# Tuning a nanobody against a cytochrome b5 domain

An aspartate offers its negative charge from the loops of a cytochrome b5 heme-binding domain-containing protein of *Mobilitalea sibirica*. Nearby, a leucine and an isoleucine add greasy surface among several glycines. This patch is our target, and the binder is a 114-residue nanobody.

The target sequence: MSHILNETQTKEAQLQVFTPQELAYYDGTEGKPIYVAVNNVVYDLSAAPAWVGGLHNGLIAGQDLTAQFRGCHQGVMDRLLKYPQAGFLRSEDI

The starting nanobody: QVQLQESGGGLVQAGGSLRLSCAASGSISSSSGMGWYRQAPGKQREFVAISYKGRTSYAGSVKGRFTISRDNAKNTVYLQMNSLEPEDTAVYYCNVQQGSSDYWGQGTQVTVSA

Backbone model:
């Protein structure tokens, strides 16, 4: 009933801190959202046509892709900035 | 720790076929991505194919000619390459993506003669 109204009022202020394990859930499979992390920022790519199914040119959603974006996939970074941020990636504590 | 060993490369005439194999040792999750990249002399390494959770994706240049398949029980990924062209000549690298880790084999040479 109020579900739709609450969703429209949920904003970027509810950004989440993700462990790598939590991030791995958002891999675009089984209807799951599509998130990737680059430079510790988690982006929501669920609306990105190139990422449908969680795969983009050998890249797998639900992961920290910083190294891949510096290497073979450098041209993708500017396009990421157009998508909403879902939160930040946190390294696992020892 | 994942170690990868490619095999199946070689010399083949244009129009021919080859099947590449890559056996992975160590701990591999069924949720890992396994795939193939290639690098021709003087060029950057480029994506060829990937298998992840029952889904596959291919570079446009190989779509319809190459088929990736995977045997999770053997931790092995295969690349069936049909209708080979001289432009497919490259070192082919096996790749495993697991979590934030990216593992590479040492490569196997494929040479397609006219």
């Amino acid at each position: 009933m109020s579900h739709i109204l609450n969703e429209t009022q949920t904003k970027e202020a509810q950004l989440q801190v993700f462990t790598p394990q939590e991030l791995a859930y958002y891999d675009g499979t089984e209807g799951k959202p599509i998130y990737v992390a680059v430079n510790n920022v988690v982006y929501d790519l669920s609306a990105a046509p190139a990422w449908v199914g969680g795969l983009h040119n050998g890249l797998i959603a639900g992961q920290d892709l910083t190294a891949q974006f510096r290497g073979c996939h450098q041209g993708v970074m500017d396009r990421l900035l157009k998508y909403p941020q879902a939160g930040f990636l946190r390294s696992e504590d020892i | 720790q994942v170690q990868l060993q490619e095999s199946g490369g070689g010399l083949v005439q244009a129009g021919g076929s080859l099947r590449l194999s890559c056996a992975a040792s160590g701990s591999i999750s069924s949720s890992s991505g396994m795939g193939w990249y290639r690098q021709a002399p003087g060029k950057q390494r480029e994506f060829v194919a990937i298998s992840y959770k029952g889904r596959t994706s291919y570079a446009g240049s190989v779509k319809g000619r190459f088929t990736i398949s995977r045997d999770n029980a053997k931790n092995t990924v295969y690349l069936q390459m049909n209708s080979l062209e001289p432009e497919d000549t490259a070192v082919y690298y096996c790749n495993v993506q697991q979590g934030s880790s990216d593992y590479w084999g040492q490569g196997t040479q494929v040479t397609v003669s006219a």

All structures and binding outcomes here are computed predictions, and none is measured. Numbering runs sequentially along each chain, without an antibody scheme.

At the start, the nanobody's CDR2 makes most of the contacts: Y52 and K53 meet target D27, while I50 lies on target L55, G58 and I60. Framework F47 and CDR3's Q97 flank it. Each trial alters the best design so far, called the parent.

## S57N

Binder S57, in CDR2, rests against target L55. Can S57N be regarded as beneficial? No, it is predicted to be inconsequential.

The asparagine keeps that contact and hydrogen-bonds to the backbone of the target's own N57. Binder I50 loses touch with target L55, however, which may cancel the gain. The parent stays.

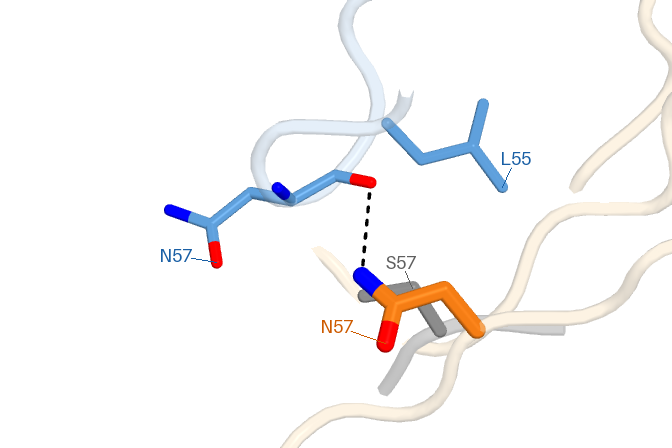
S57N beside target L55 and N57, with the old side chain gray, the new one orange and target residues blue. Throughout, dashed lines are the polar contacts of just the one model drawn; the text counts only contacts that most of the models share.

## G33D+I50A+G99E

Binder G33 (CDR1) grazes target I60, I50 covers target L55, G58 and I60, and G99 (CDR3) brushes target Q63. True or false: G33D+I50A+G99E favors binding. False; predicted binding falls sharply.

No reliable pose emerges, and the variant is dropped. Trimming a hydrophobic side chain and adding acids could each hurt, but this trial cannot separate them.

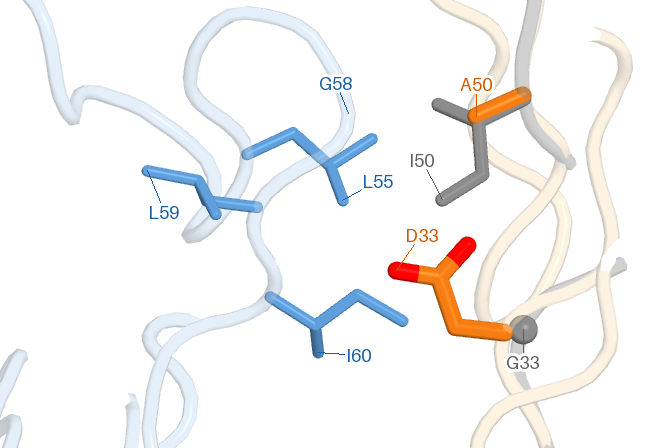
I50A and G33D, overlaid on the parent's pose near target L55, G58, L59 and I60.

## G99Q

Binder G99 only skims target Q63. If we swap in G99Q, does the nanobody hold on any differently? Not really; the prediction is about the same.

The glutamine finds no lasting partner. Elsewhere, binder Y52 picks up target T29 and I50 lets go of target L55. Position 99 seems peripheral, and we keep the glycine.

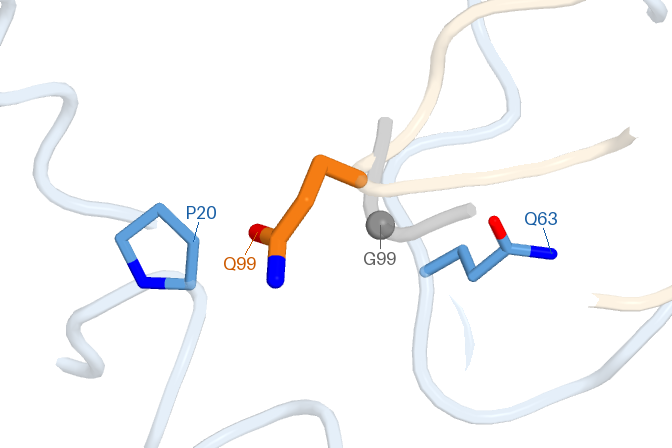
G99Q with target P20 and Q63.

## G33D

Binder G33 sits at the fringe of target I60. Is G33D alone a good idea or a bad one? A bad one: expected binding drops steeply.

This substitution is enough to leave the complex without a credible pose, so it is discarded. Aspartate probably brings bulk and charge where there is little room, beside a hydrophobic side chain.

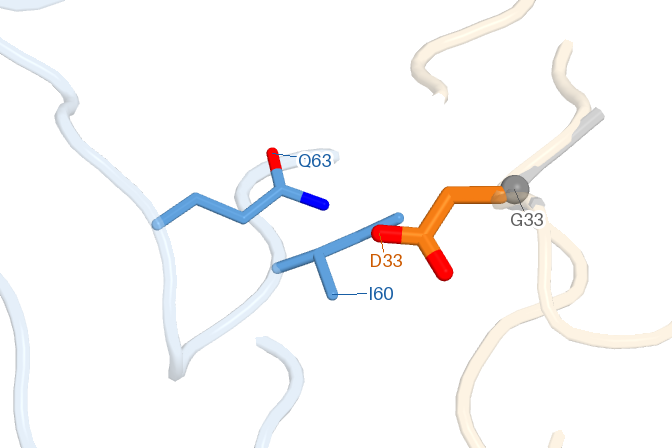
G33D, placed on the parent's pose near target I60 and Q63.

## Y52R+S100T+S101V

Binder Y52 hydrogen-bonds to target D27 and lies against D27, L55 and I60. In CDR3, S100 grazes target D64 and S101 has no regular partner. Does Y52R+S100T+S101V benefit engagement? Yes, it is predicted to, and it becomes the parent.

R52 forms a salt bridge with target D27 and still leans on I60. T100 only brushes target Q63 and D64, and V101 remains unengaged. The charge pair is the likeliest explanation, though the three substitutions arrive together.

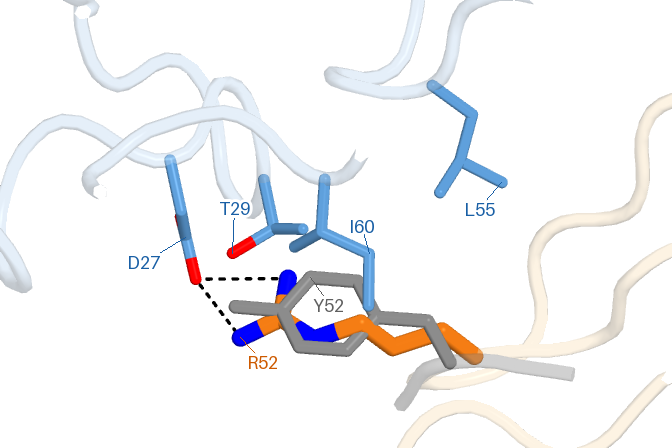
Y52R among target D27, T29, L55 and I60.

## R52Y+T56V+T100V

Binder R52 pairs with target D27, T56 (CDR2) skims target L55, and T100 skims target Q63 and D64. True or false: R52Y+T56V+T100V improves on the parent. False; modelled binding weakens.

Tyrosine recovers its hydrogen bond to target D27 and its contact with L55, while both valines stay marginal. Losing the salt bridge plausibly explains the decline, although the valines may contribute. The parent stands.

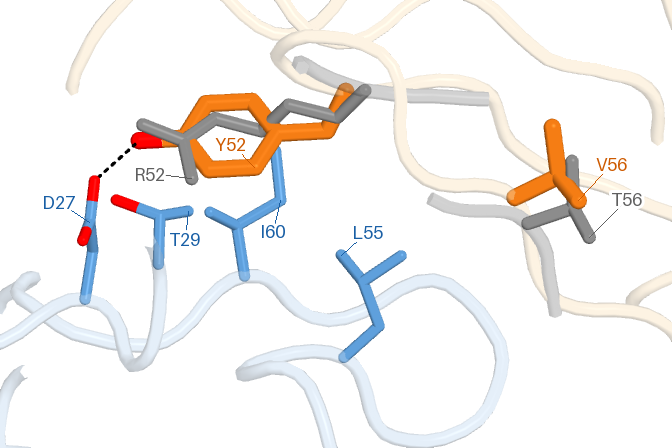
R52Y and T56V with target D27, T29, L55 and I60.

## S32A

Binder S32, in CDR1, makes no consistent contact with the target. Does S32A change the nanobody's grip? Not really; computed binding is much as before.

Alanine is just as uninvolved, so the hydroxyl appears to matter little here. The substitution is not carried forward.

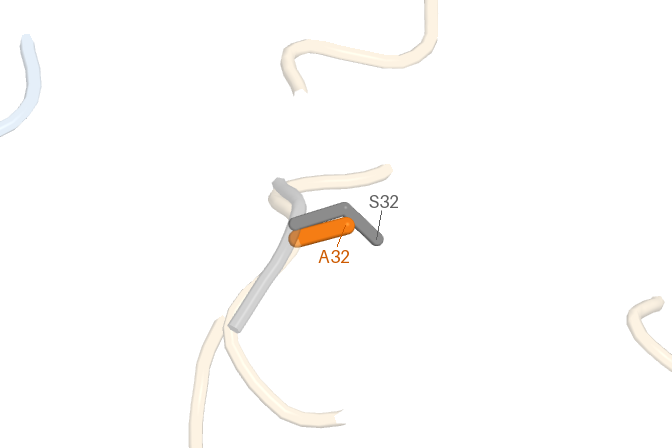
S32A, with no target residue near enough to draw.

## R52Q

Binder R52 bridges to target D27 and presses on I60. R52Q: good idea or bad? Bad, since predicted affinity drops, and arginine stays.

Glutamine keeps only target I60, and the pose shifts. Binder R45 reaches target C72, and R55 hydrogen-bonds to the backbone of target D27 and G53, while I50 slips off target L55 and K53 off T29. The new contacts apparently cannot replace the charge pair.

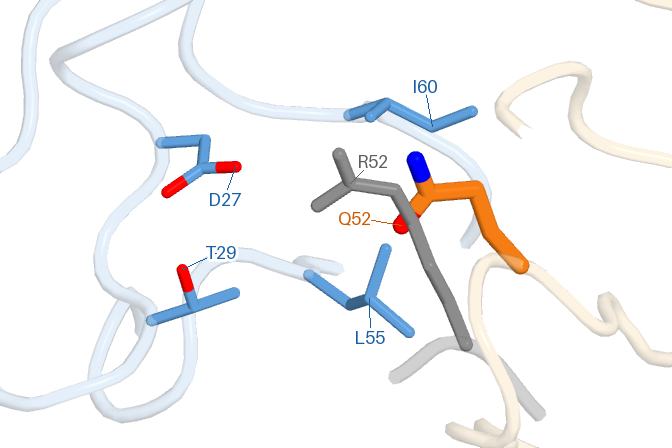
R52Q alongside target D27, T29, L55 and I60.

## S57T

Binder S57 lies against target L55. Can S57T count as beneficial? No, it is predicted to be severely detrimental, and it is set aside.

One extra methyl group leaves no dependable pose. Branching so near the backbone might crowd this spot, but there are no contacts to confirm that.

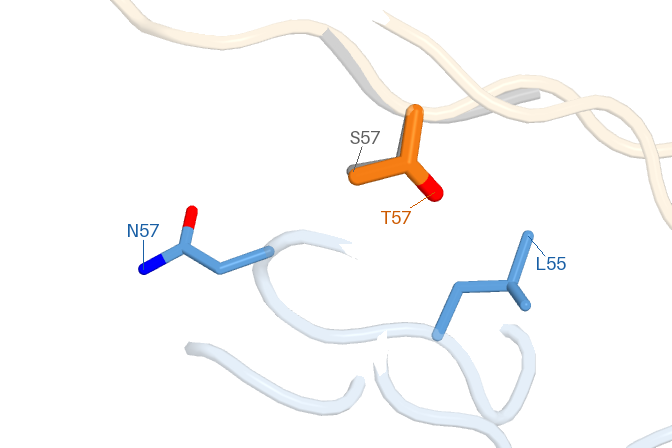
S57T, superimposed on the parent's pose beside target L55 and N57.

## R52H

The parent's R52 still joins target D27 and I60. True or false: R52H favors binding. False; the prediction is weaker binding.

Histidine touches target L55 and I60 but misses D27. Binder Y37 gains target C72 and R55 gains G53 and L55, while I50 loses target L55 and K53 loses T29. Shorter and mostly uncharged, histidine probably falls short for the same reason as glutamine. Arginine remains.

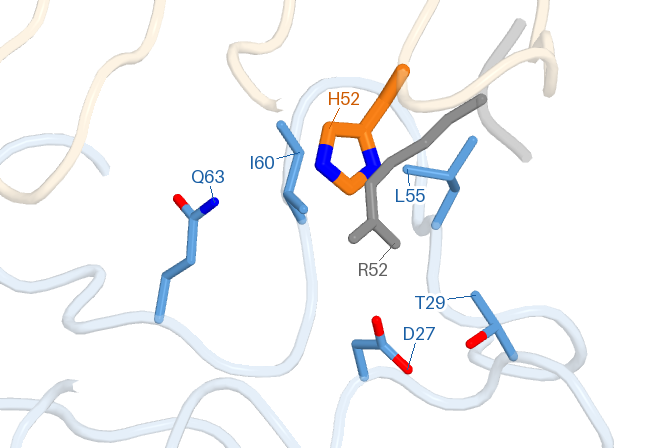
R52H with target D27, T29, L55, I60 and Q63.

## R55Y

In this parent, binder R55 of CDR2 makes only glancing contact with target G53 and L55. With R55Y, does the nanobody hold on differently? Yes, it is expected to hold on better, giving a new parent.

The tyrosine settles against target T29 and G53 and hydrogen-bonds to the backbone of E30. A flat ring likely suits the exposed surface around a glycine better than a flexible arginine does.

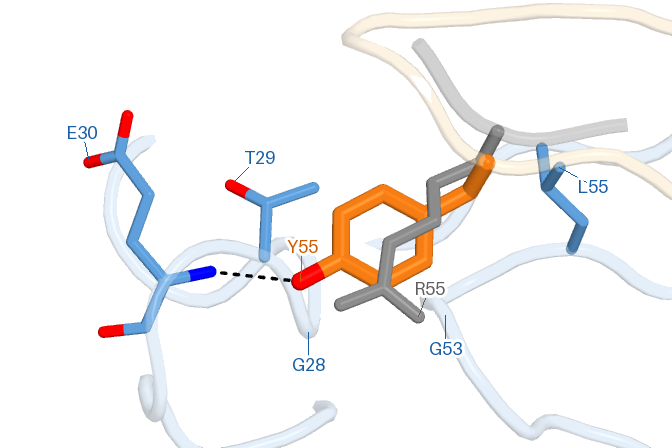
R55Y near target G28, T29, E30, G53 and L55.

## G33L+I50M

Binder G33 borders target I60, and I50 spans target L55, G58 and I60. Is G33L+I50M a good idea? No, predicted binding plummets, and the parent is retained.

There is no trustworthy pose. Both replacements are hydrophobic, so greasiness alone is not enough. Crowding at position 33 would fit the aspartate result, but methionine could also be responsible.

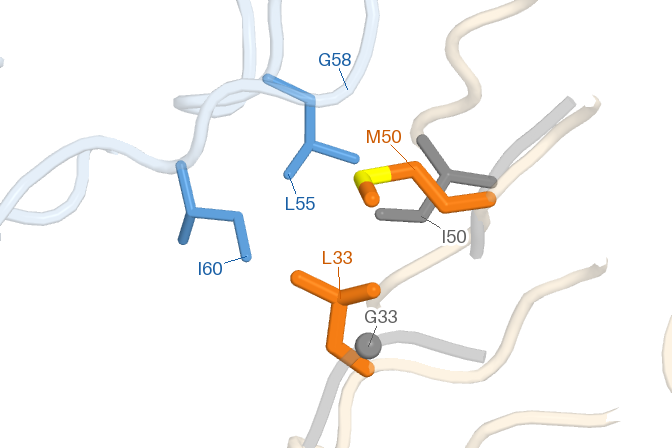
I50M and G33L by target L55, G58 and I60.

## Y55R+Q97R+D102Q

Binder Y55 engages target T29, E30 and G53. Q97 hydrogen-bonds to the backbone of target G58 and touches I60, while D102, also in CDR3, has no stable partner. Is Y55R+Q97R+D102Q beneficial? No, it is computed to be detrimental, and it goes no further.

R55 keeps only target G53, R97 keeps I60 without the hydrogen bond, and Q102 stays unengaged. Undoing the tyrosine probably costs something, and the lost bond to G58 may add to it.

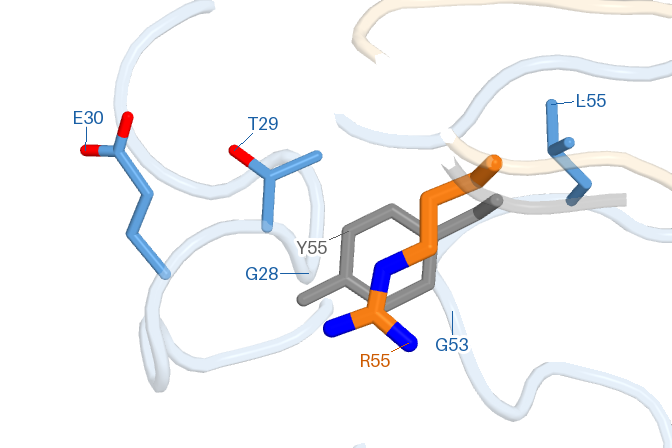
Y55R with target G28, T29, E30, G53 and L55.

## G33M+Y55N+S57F

Binder G33 grazes target I60, Y55 lies over target T29 and G53, and S57 meets target L55. True or false: G33M+Y55N+S57F helps. False; modelled binding is far poorer.

No convincing pose is found, and the parent stays. The variant removes a useful ring and enlarges two small residues at sensitive positions, so the blame cannot be assigned.

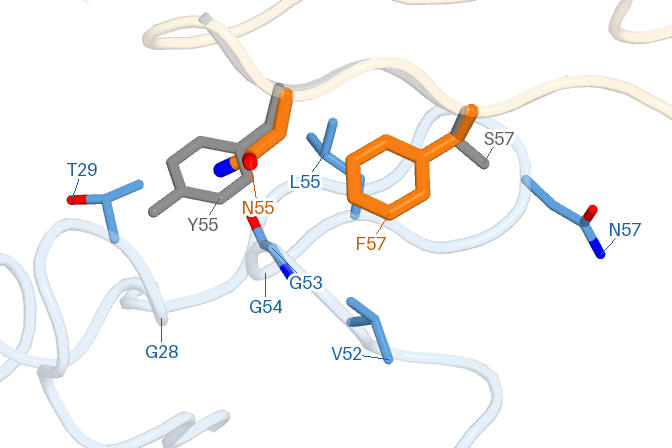
Y55N and S57F, overlaid on the parent's pose near target T29, G53, L55 and N57.

## S57N with R52 and Y55 in place

Binder S57 still rests on target L55. If we swap S57N into this parent, does its hold change? Yes, it is predicted to lose hold badly, and the variant is dropped.

A substitution that was neutral in the starting design now yields no reliable pose. The contacts do not explain the difference, but the surrounding sequence seems to matter.

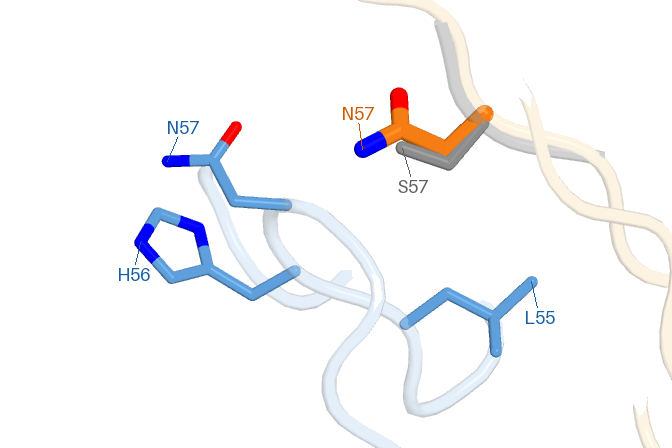
S57N, placed on the parent's pose beside target L55, H56 and N57.

## I50W+K53F

Binder I50 sits on target L55, G58 and I60. K53 forms a salt bridge with target D27 and touches T29, though it lies near the like-charged K32. I50W+K53F: good idea or bad? Bad, with a large fall in expected binding.

No credible pose remains, so the parent is kept. Tryptophan may be too large, and phenylalanine cannot pair with an aspartate; either could be the cause.

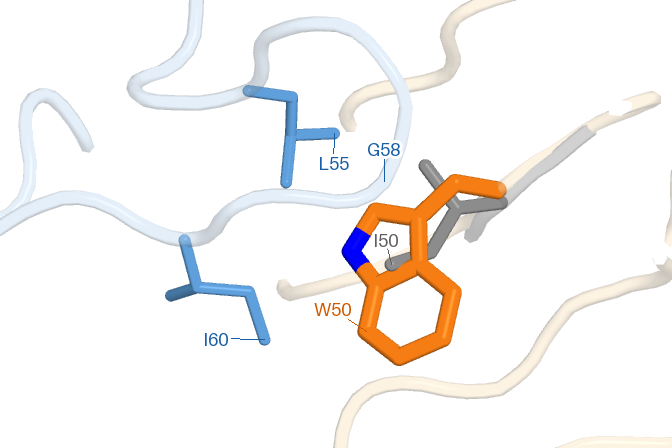
I50W, superimposed on the parent's pose near target L55, G58 and I60.

## S57N+D102Q

Binder S57 contacts target L55, and D102 has no steady hold on the target. Can S57N+D102Q be regarded as beneficial? Yes, predicted binding improves, and both substitutions are kept.

Binder N57 nestles against target L55 and H56 and hydrogen-bonds to the backbone of target N57 and G58. Binder R52 also gains target L55. Q102 makes no lasting contact, yet S57N alone fares far worse in the same parent. D102Q therefore matters in this pairing, perhaps by removing a negative charge, though the contacts do not show how.

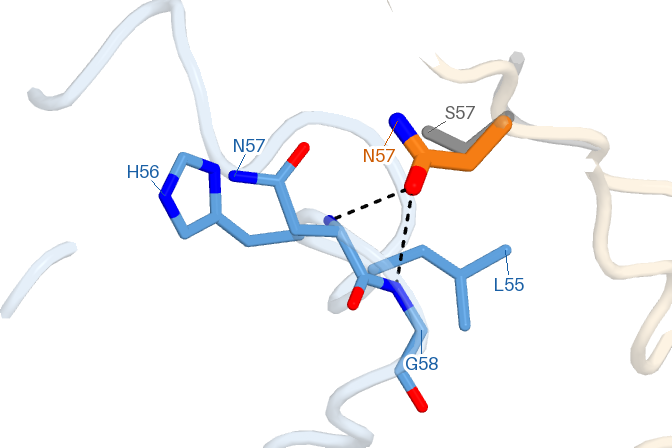
S57N among target L55, H56, N57 and G58.

## The resulting nanobody

This last variant is the best overall, carrying Y52R+R55Y+S57N+S100T+S101V+D102Q. It is predicted to bind far better than the start, with a confidently modelled interface.

Its sequence: QVQLQESGGGLVQAGGSLRLSCAASGSISSSSGMGWYRQAPGKQREFVAISRKGYTNYAGSVKGRFTISRDNAKNTVYLQMNSLEPEDTAVYYCNVQQGTVQYWGQGTQVTVSA

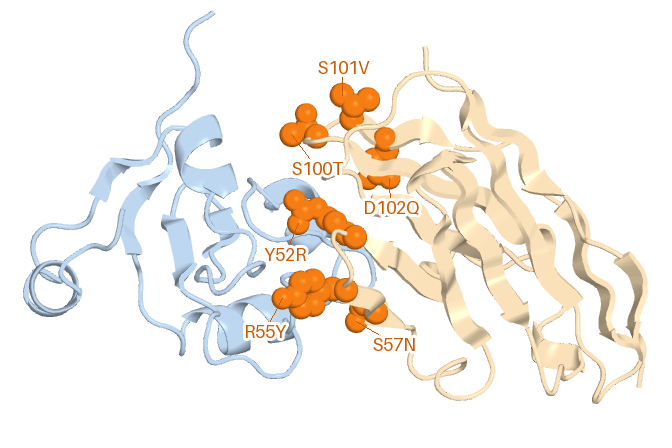
The whole final complex, with the target pale blue, the binder pale orange and side chains that differ from the start as orange spheres.

## What this target wants

The predictions favor an interface carried by CDR2. Target D27 is best met by long, positive side chains: arginine at binder position 52, supported by lysine at 53. Glutamine and histidine at 52 each weaken predicted binding.

Target L55, G58 and I60 take hydrophobic cover from binder I50, with F47 alongside on target N57 and G58. Every variant altering I50 fares poorly, though always with other substitutions present. Tyrosine at binder 55 suits target T29 and G53, even though its bond to E30 is absent from the final model.

The target's exposed backbone welcomes amide side chains. Binder Q97 bonds to target G58, and binder N57 to target N57 and G58, but the asparagine brings a predicted gain only together with D102Q.

The predictions argue against threonine at binder 57 and against replacing G33, most clearly with aspartate. The substitutions tried alone at binder 32 and 99, away from the main contacts, make little computed difference.